Biochemist: The target is a DUF1488 domain-containing protein from Sodalis.

Target sequence: MNQAIHFPDLEQWDAERQSVCFPALVGGMRAECQVSAGWLYSRFSSAAAESHPLALFRQHRLDVEDAMESLIAQGMDIDGRYCLS

Starting antibody Fv: VH: EVQLLESGGGLVQPGGSLRLSCAASGFNFITLISSWVRQAPGKGLEWVSSIIEVLGSTYYADSVKGRFTISRDNSKNTLYLQMNSLRAEDTAVYYCARKILDFSLGGLITVVWGQGTTVTVSS VL: QAVLTQPASLSASPGASASLTCTLRSGINVGAKRIYWYQQKPGSPPQYLLRYASDSKKQQGSGVPSRFSGSKDASANAGILLISGLQSEDEADYYCMIERSGGWVFGGGTKLTVL

A model of the two together, with the target as the first chain:
Amino acid sequence: MNQAIHFPDLEQWDAERQSVCFPALVGGMRAECQVSAGWLYSRFSSAAAESHPLALFRQHRLDVEDAMESLIAQGMDIDGRYCLS
Amino acid sequence: EVQLLESGGGLVQPGGSLRLSCAASGFNFITLISSWVRQAPGKGLEWVSSIIEVLGSTYYADSVKGRFTISRDNSKNTLYLQMNSLRAEDTAVYYCARKILDFSLGGLITVVWGQGTTVTVSS
Amino acid sequence: QAVLTQPASLSASPGASASLTCTLRSGINVGAKRIYWYQQKPGSPPQYLLRYASDSKKQQGSGVPSRFSGSKDASANAGILLISGLQSEDEADYYCMIERSGGWVFGGGTKLTVL
């Protein structure tokens, strides 16, 4: 059972959450996604560049989306938000 | 099968206005992104504007920002492009294109194009 | 600096293969983008062919022959459209596209001639 998931190119940095936040459309219904700065730095090993988490997200977006799709497929939301942290 | 039909093109003088329409027909689909793309004579494709349907957010190419407005009427399943302060360089075939989720194709995400409507801006 | 660069023209013989490149500007990683491909014949609107992100995240357009396929060349920072077993009806303009900042960005197009 393959759920169609679309990620609009509308990511934003959220300083309060220290996360990149972005929407997803799951079967055409809106879902909220976020990925923490810590998750991004731990996965992509770009510390030498000291890139802002938003820049790391943009460089590795498809890998982040793959991880997020797995989270969505398992129904692992917290209050309607899917979080990689 | 989802089909798109543009209308509203024509000959207009510089500084004039036109409103383009794009009606969608078919069933068992959801629109994800609606876009206008233009093609000047003998040239390539140029993105003009998009609306992300469920979010309602709109986006414009720098060349048209402030002059063009994208909108929709969901009750008519119709996309619009209001074009003001037209210039000679706006002369093109204007296509509507939609990124859709098509349930009659097993949930395929695809892009559907209309046949285009011609806008000519000339004195 | 163009965001997407395609060669203006390419020629190949019937039955051969054509490899059409779509190079992203430095600063935009091809590994982070889905590459959409369109075919346009003279006097007609563009038609969606396929999209490619990776071998596990690719999608052929409905009715598009399997001889059309997508790939990426990471060392060249490019998306690739491969057309194998070229037929005369494959003569057309080919455009790549990416989604960026809420909008779409097209390459300049490649005119493929089959002769």
């Amino acid at each position: 059972m393959n759920q169609a998931i679309h990620f609009p190119d509308l990511e934003q940095w959220d300083a309060e959450r220290q996360s990149v936040c972005f929407p997803a459309l799951v079967g055409g219904m809106r879902a909220e996604c976020q990925v923490s700065a810590g998750w991004l730095y731990s996965r992509f090993s770009s510390a030498a560049a000291e890139s802002h988490p938003l820049a790391l997200f943009r460089q590795h977006r498809l890998d982040v989306e793959d991880a997020m799709e797995s989270l969505i497929a398992q129904g692992m939301d917290i209050d309607g938000r899917y979080c990689l942290s | 099968e989802v089909q798109l039909l543009e209308s509203g093109g024509g000959l207009v003088q510089p500084g004039g206005s036109l409103r383009l329409s794009c009606a969608a027909s078919g069933f068992n689909f959801i629109t994800l992104i609606s876009s206008w793309v233009r093609q000047a004579p003998g040239k390539g494709l140029e993105w003009v504007s998009s609306i992300i349907e469920v979010l309602g957010s709109t986006y414009y190419a720098d060349s048209v920002k402030g002059r063009f407005t994208i909108s929709r009427d969901n009750s008519k399943n119709t996309l619009y492009l209001q074009m003001n302060s037209l210039r000679a360089e706006d002369t093109a075939v204007y296509y509507c294109a939609r990124k859709i989720l098509d349930f009659s194709l097993g949930g395929l995400i695809t892009v559907v194009w209309g046949q285009g409507t011609t806008v000519t801006v000339s004195s | 600096q163009a965001v997407l660069t395609q060669p203006a023209s390419l020629s190949a013989s019937p039955g051969a293969s054509a490899s059409l490149t779509c190079t992203l500007r430095s600063g935009i990683n091809v590994g982070a983008k889905r590459i959409y491909w369109y075919q346009q014949k003279p006097g007609s609107p563009p038609q969606y062919l396929l999209r490619y992100a990776s071998d596990s995240k690719k999608q052929q357009g409905s009715g598009v022959p399997s001889r059309f396929s997508g790939s990426k060349d990471a060392s060249a920072n490019a998306g690739i459209l491969l057309i194998s077993g070229l037929q005369s009806e494959d003569e057309a303009d080919y455009y790549c596209m990416i989604e960026r900042s809420g909008g779409w960005v097209f390459g300049g197009g490649t005119k493929l001639t089959v002769l």

Structural biologist: Every structure and binding outcome we discuss is a computational prediction, not a measurement.

Biochemist: Numbering each chain sequentially, with H: for heavy, L: for light and no prefix for the target, what does L:A32Q do in CDR-L1?

Structural biologist: Predicted affinity is about the same, so alanine stays. Alanine rests against Q59, while glutamine also reaches H60 and hydrogen-bonds to D63 and the backbone from R61 to D63. However, L:N29 loses its hydrogen bond to the Q59 backbone, which may offset the gains.

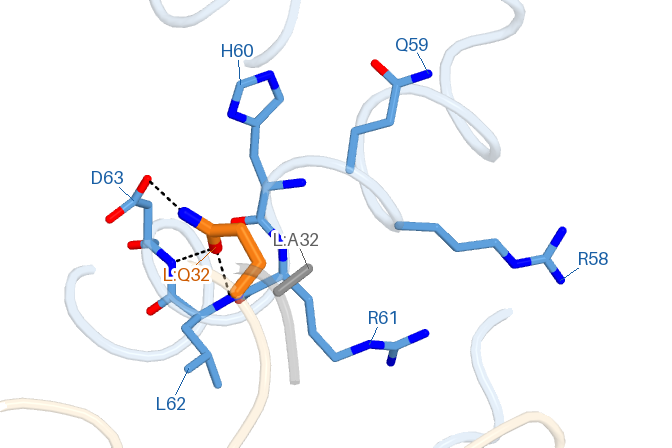
L:A32Q beside R58 through D63, with the old side chain gray, the new one orange and target residues blue. Dashes in these pictures mark polar contacts in a single prediction; the description keeps to bonds found in a majority of the models.

Biochemist: What about L:K57N in CDR-L2?

Structural biologist: That design ranks lower. Lysine forms a salt bridge with E69 on a target helix, and with asparagine the complex has no reliable predicted arrangement. A shorter, neutral side chain presumably cannot replace that charge pairing.

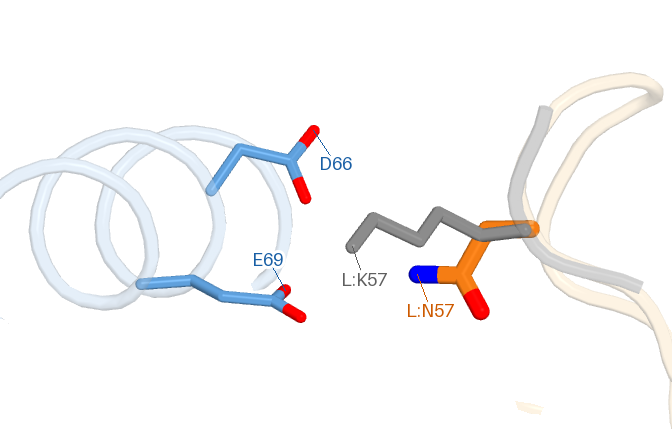
L:K57N with target D66 and E69.

Biochemist: How does L:A32G fare?

Structural biologist: Predicted affinity falls. Glycine removes the methyl group that meets Q59, and the binding mode becomes uncertain. Lost packing or a more flexible loop could be responsible.

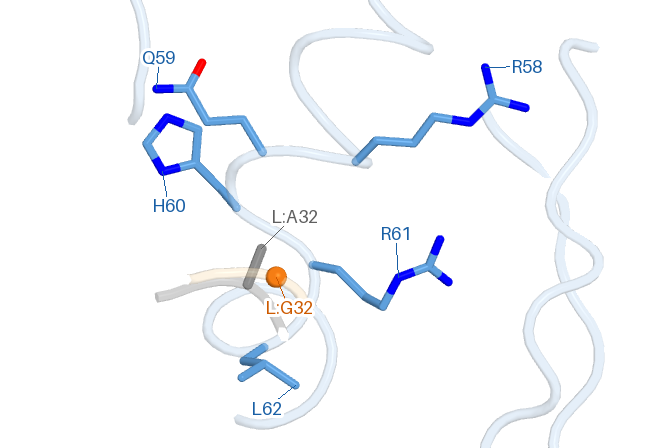
L:A32G beside target R58 through L62.

Biochemist: And L:N29G, in the same loop?

Structural biologist: The ranking is essentially unchanged, and asparagine stays. Its hydrogen bond to the Q59 backbone gives way to no lasting contact, and L:G102 loses its backbone bond to D9. Neither bond appears decisive here.

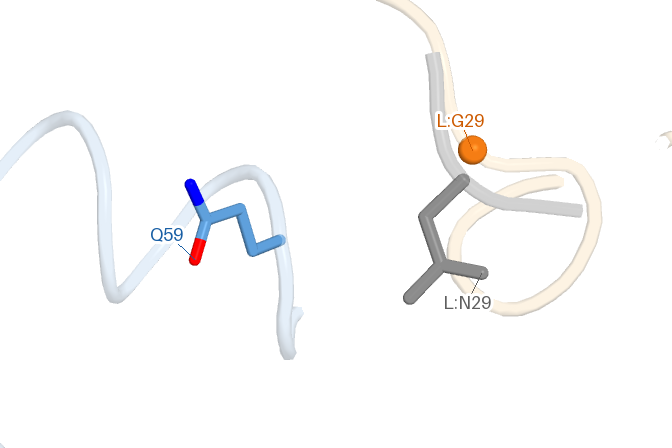
L:N29G with target Q59.

Biochemist: What happens with L:K33E, also in CDR-L1?

Structural biologist: It is disfavored by the calculation. Lysine pairs with D9, despite lying near the positive R61, whereas the glutamate design cannot be placed with confidence. The likely problem is that attraction to D9 becomes repulsion.

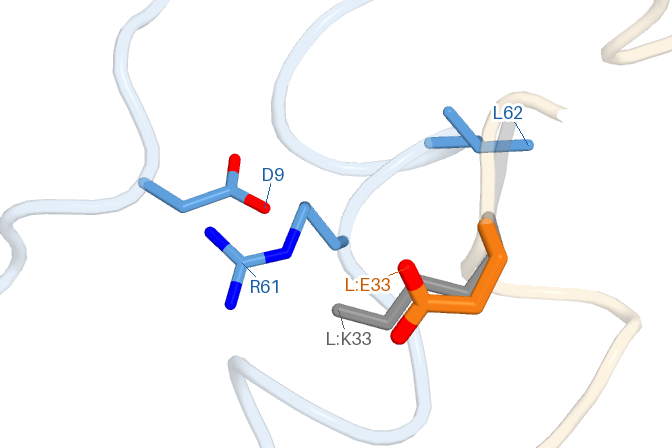
L:K33E with target D9, R61 and L62.

Biochemist: Where does L:A32L rank?

Structural biologist: Far lower. Alanine's fit against Q59 gives way to an unresolved binding mode. Since glutamine is tolerated, size alone is an unlikely cause; leucine may suit the spot poorly because it cannot hydrogen-bond to the nearby polar groups.

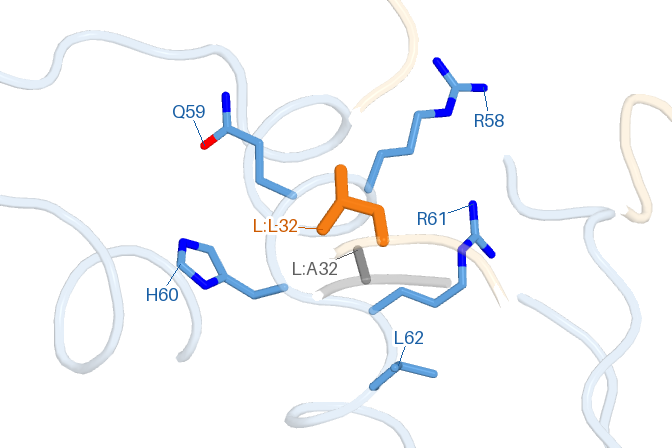
L:A32L beside target R58 through L62.

Biochemist: What does L:K33R do?

Structural biologist: Predicted affinity rises, and this becomes the working design. Like lysine, arginine forms a salt bridge with D9 and sits near R61, so the contacts alone don't explain the gain. Its broad guanidinium group may engage the carboxylate better.

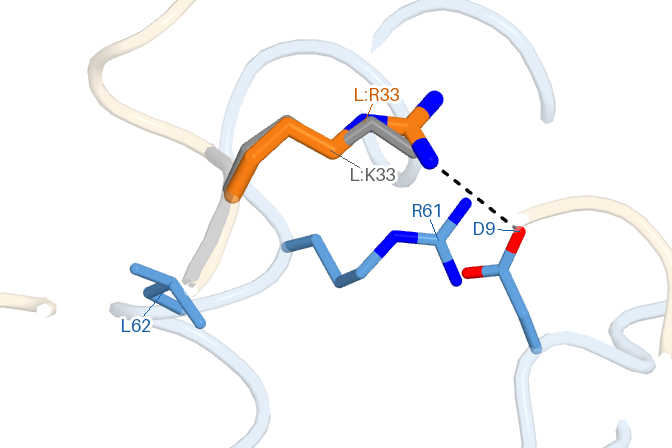
L:K33R with target D9, R61 and L62.

Biochemist: On that background, how about L:G102K in CDR-L3?

Structural biologist: It underperforms badly in silico. Glycine only grazes D9 and L10 in the working design, and lysine yields no dependable complex. There may be little room for a side chain, or the loop may need glycine's backbone freedom.

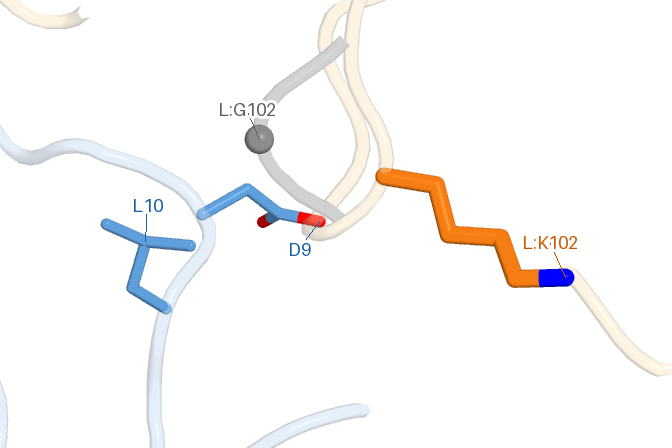
L:G102K laid onto the earlier design's pose, with target D9 and L10.

Biochemist: And L:K57H?

Structural biologist: Predicted affinity is much lower. Lysine here pairs with both D66 and E69, while histidine leaves the antibody's placement uncertain. Being shorter and mostly neutral, it probably serves this acidic patch poorly, as asparagine seems to.

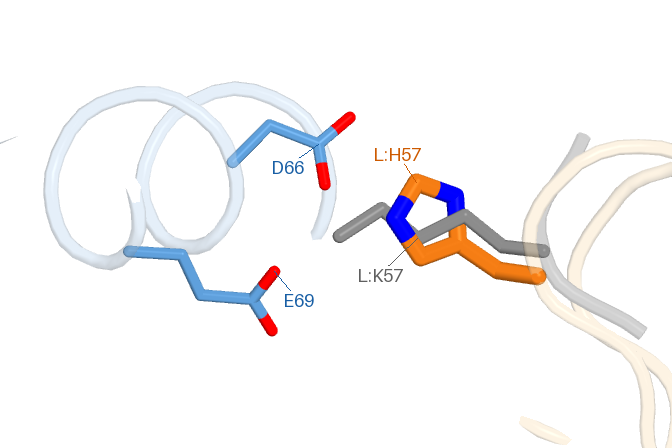
L:K57H with target D66 and E69.

Biochemist: In CDR-H2, what comes of H:V54A?

Structural biologist: Predicted affinity rises sharply, and the edit joins L:K33R in the working design. Valine presses against L25 and R30, whereas alanine just brushes those residues and G28. Elsewhere, L:S101 gains a backbone-to-backbone hydrogen bond with D9. Less bulk beside these target strands may let the whole antibody settle better.

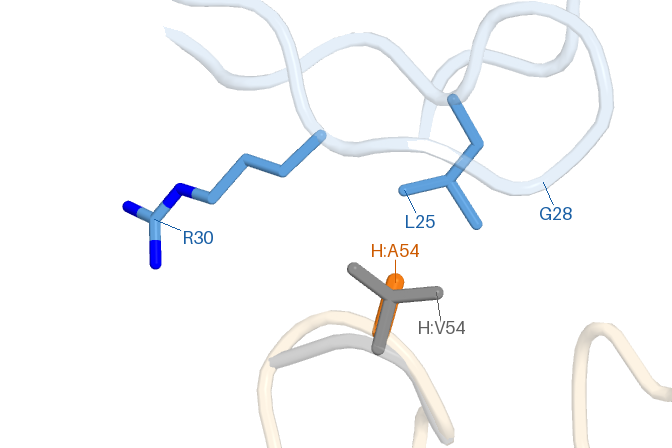
H:V54A with target L25, G28 and R30.

Biochemist: How does L:A32W compare?

Structural biologist: The calculation strongly disfavors it. Alanine still lies against Q59, but no convincing complex emerges with tryptophan. Its rigid ring probably cannot adapt to this polar stretch as glutamine does.

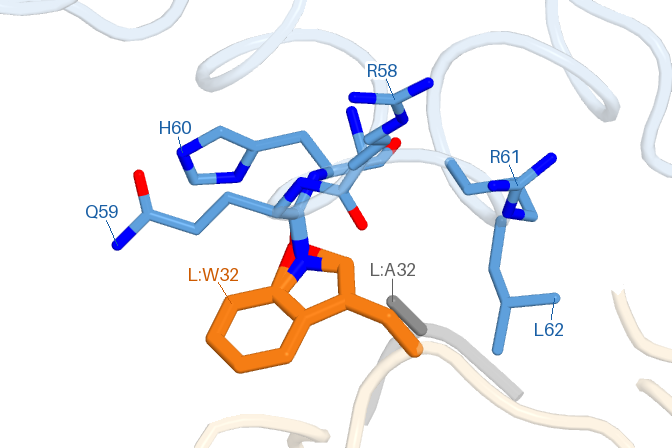
L:A32W beside target R58 through L62.

Biochemist: What about L:G102L?

Structural biologist: That design ranks far lower. Glycine skims D9 and L10, and leucine leaves the binding geometry in doubt. With charged and nonpolar replacements both disfavored, space or backbone shape looks like the constraint.

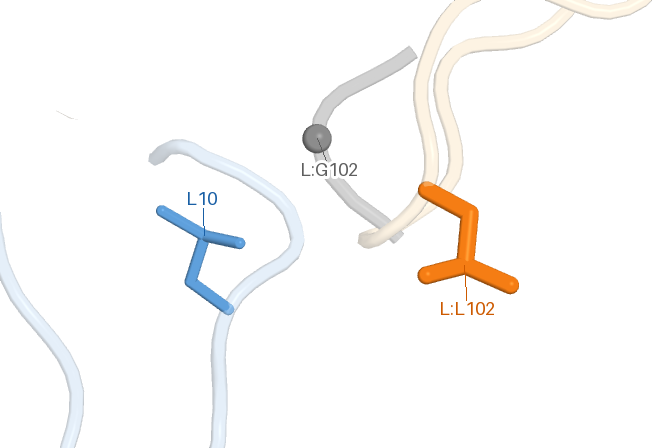
L:G102L laid onto the earlier design's pose, with target L10.

Biochemist: What is the effect of L:A53M in CDR-L2?

Structural biologist: Predicted affinity falls steeply. Alanine hardly reaches L62, while methionine packs against it, and H:A54 and H:L55 gain packing with L25. These contacts don't explain the drop, a reminder that more contact need not improve a design.

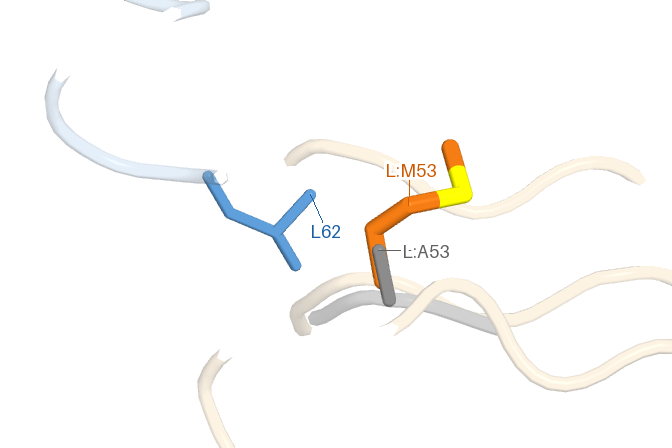
L:A53M with target L62.

Biochemist: And H:L32M in CDR-H1?

Structural biologist: It underperforms in silico. Both side chains lie against H6 and L25, but L:N29 loses its bond to the Q59 backbone and L:S101 its backbone-to-backbone bond with D9. The edit may shift how the light chain sits.

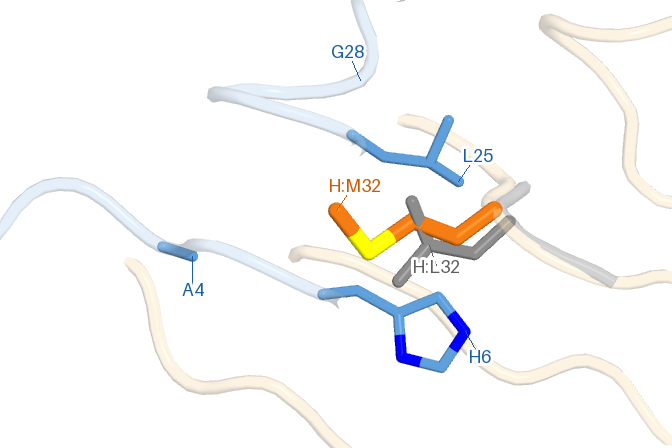
H:L32M with target A4, H6, L25 and G28.

Biochemist: How does L:E99K in CDR-L3 turn out?

Structural biologist: Predicted affinity is far lower. Glutamate makes only glancing contact with H6 and D9, yet lysine gives no trustworthy pose. Such light contacts explain little, though a positive charge may be unwelcome near H6.

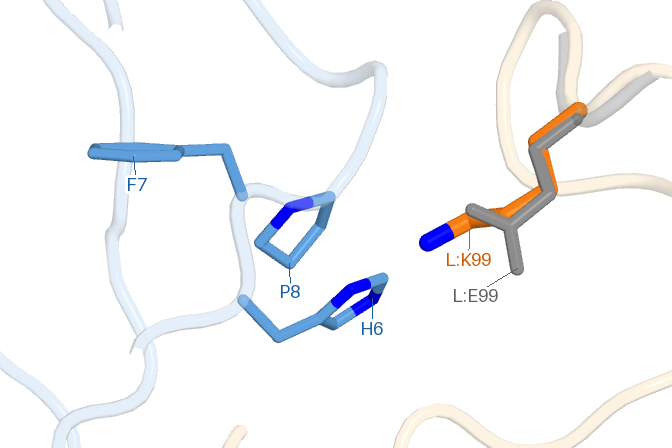
L:E99K laid onto the earlier design's pose, with target H6, F7 and P8.

Biochemist: What does H:K99M do in CDR-H3?

Structural biologist: It is strongly favored by the calculation and enters the working design. Methionine keeps lysine's packing against H6 but gives up its hydrogen bond, and L:E99 bonds to H6 instead. L:R34 trades packing with L62 for a hydrogen bond to the F7 backbone, and H:A54 settles against R30. A neutral side chain may avoid the cost of burying a charge beside the histidine.

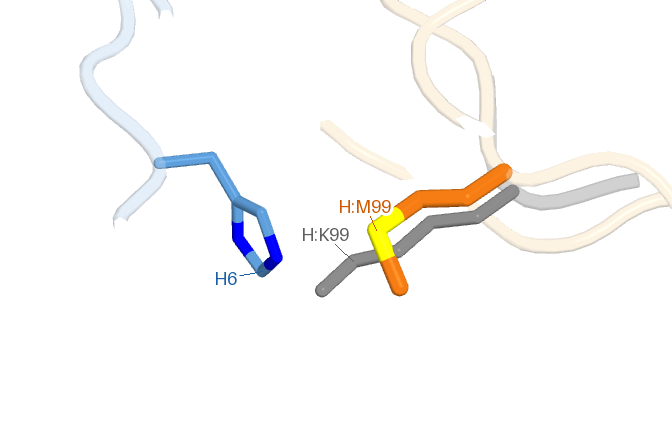
H:K99M with target H6.

Biochemist: And L:G102E?

Structural biologist: It ranks lower, so glycine stays. Glycine's backbone now bonds to that of D9, whereas glutamate holds no stable contact, and L:S101 loses its hydrogen bonds to D9 too. Again, a side chain here seems to disturb the loop's fit.

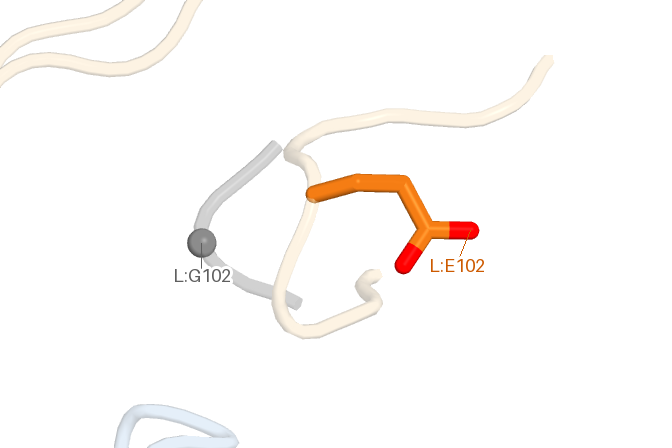
L:G102E with the old binder laid onto the new pose and no target residue close enough to draw.

Biochemist: Which design is best overall?

Structural biologist: The one carrying L:K33R, H:V54A and H:K99M. It ranks far higher than the start, and its interface is confidently predicted.

Final sequence: VH: EVQLLESGGGLVQPGGSLRLSCAASGFNFITLISSWVRQAPGKGLEWVSSIIEALGSTYYADSVKGRFTISRDNSKNTLYLQMNSLRAEDTAVYYCARMILDFSLGGLITVVWGQGTTVTVSS VL: QAVLTQPASLSASPGASASLTCTLRSGINVGARRIYWYQQKPGSPPQYLLRYASDSKKQQGSGVPSRFSGSKDASANAGILLISGLQSEDEADYYCMIERSGGWVFGGGTKLTVL

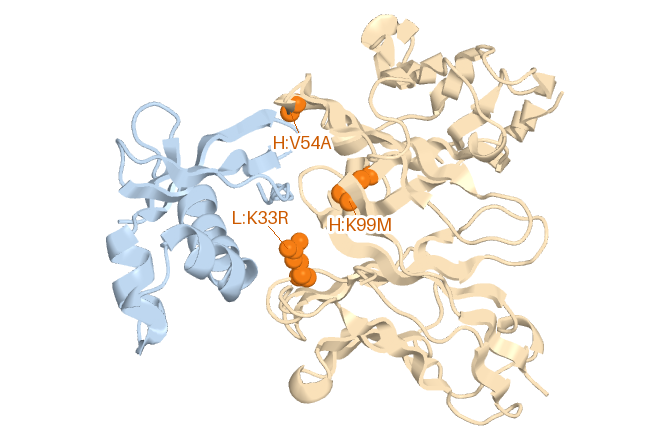
The whole final complex, target pale blue and binder pale orange, with side chains that differ from the start as orange spheres.

Biochemist: So what does this target want from a binder?

Structural biologist: The predictions favor a largely nonpolar heavy-chain surface. H:L32 and H:I52 cover L25, H:I52 and H:Y59 meet L10, H:L55 lies against P23 and R30, and H:L101 and H:I109 meet A4. Within that surface, small alanine is preferred at H:54 and neutral methionine at H:99.

On the light chain, they favor matched charges and hydrogen bonds: L:R33 with D9, L:R34 with E65, L:K57 with D66 and E69, and L:E99 with H6. The backbones of L:S101 and L:G102 also hold D9, with glycine preferred over every replacement tried at L:102.

They disfavor reversing the charge at L:33 or L:99, replacing L:K57 with asparagine or histidine, and placing methionine at L:53 or H:32. At L:32, they accept alanine or glutamine but penalize glycine and bulky hydrophobic side chains.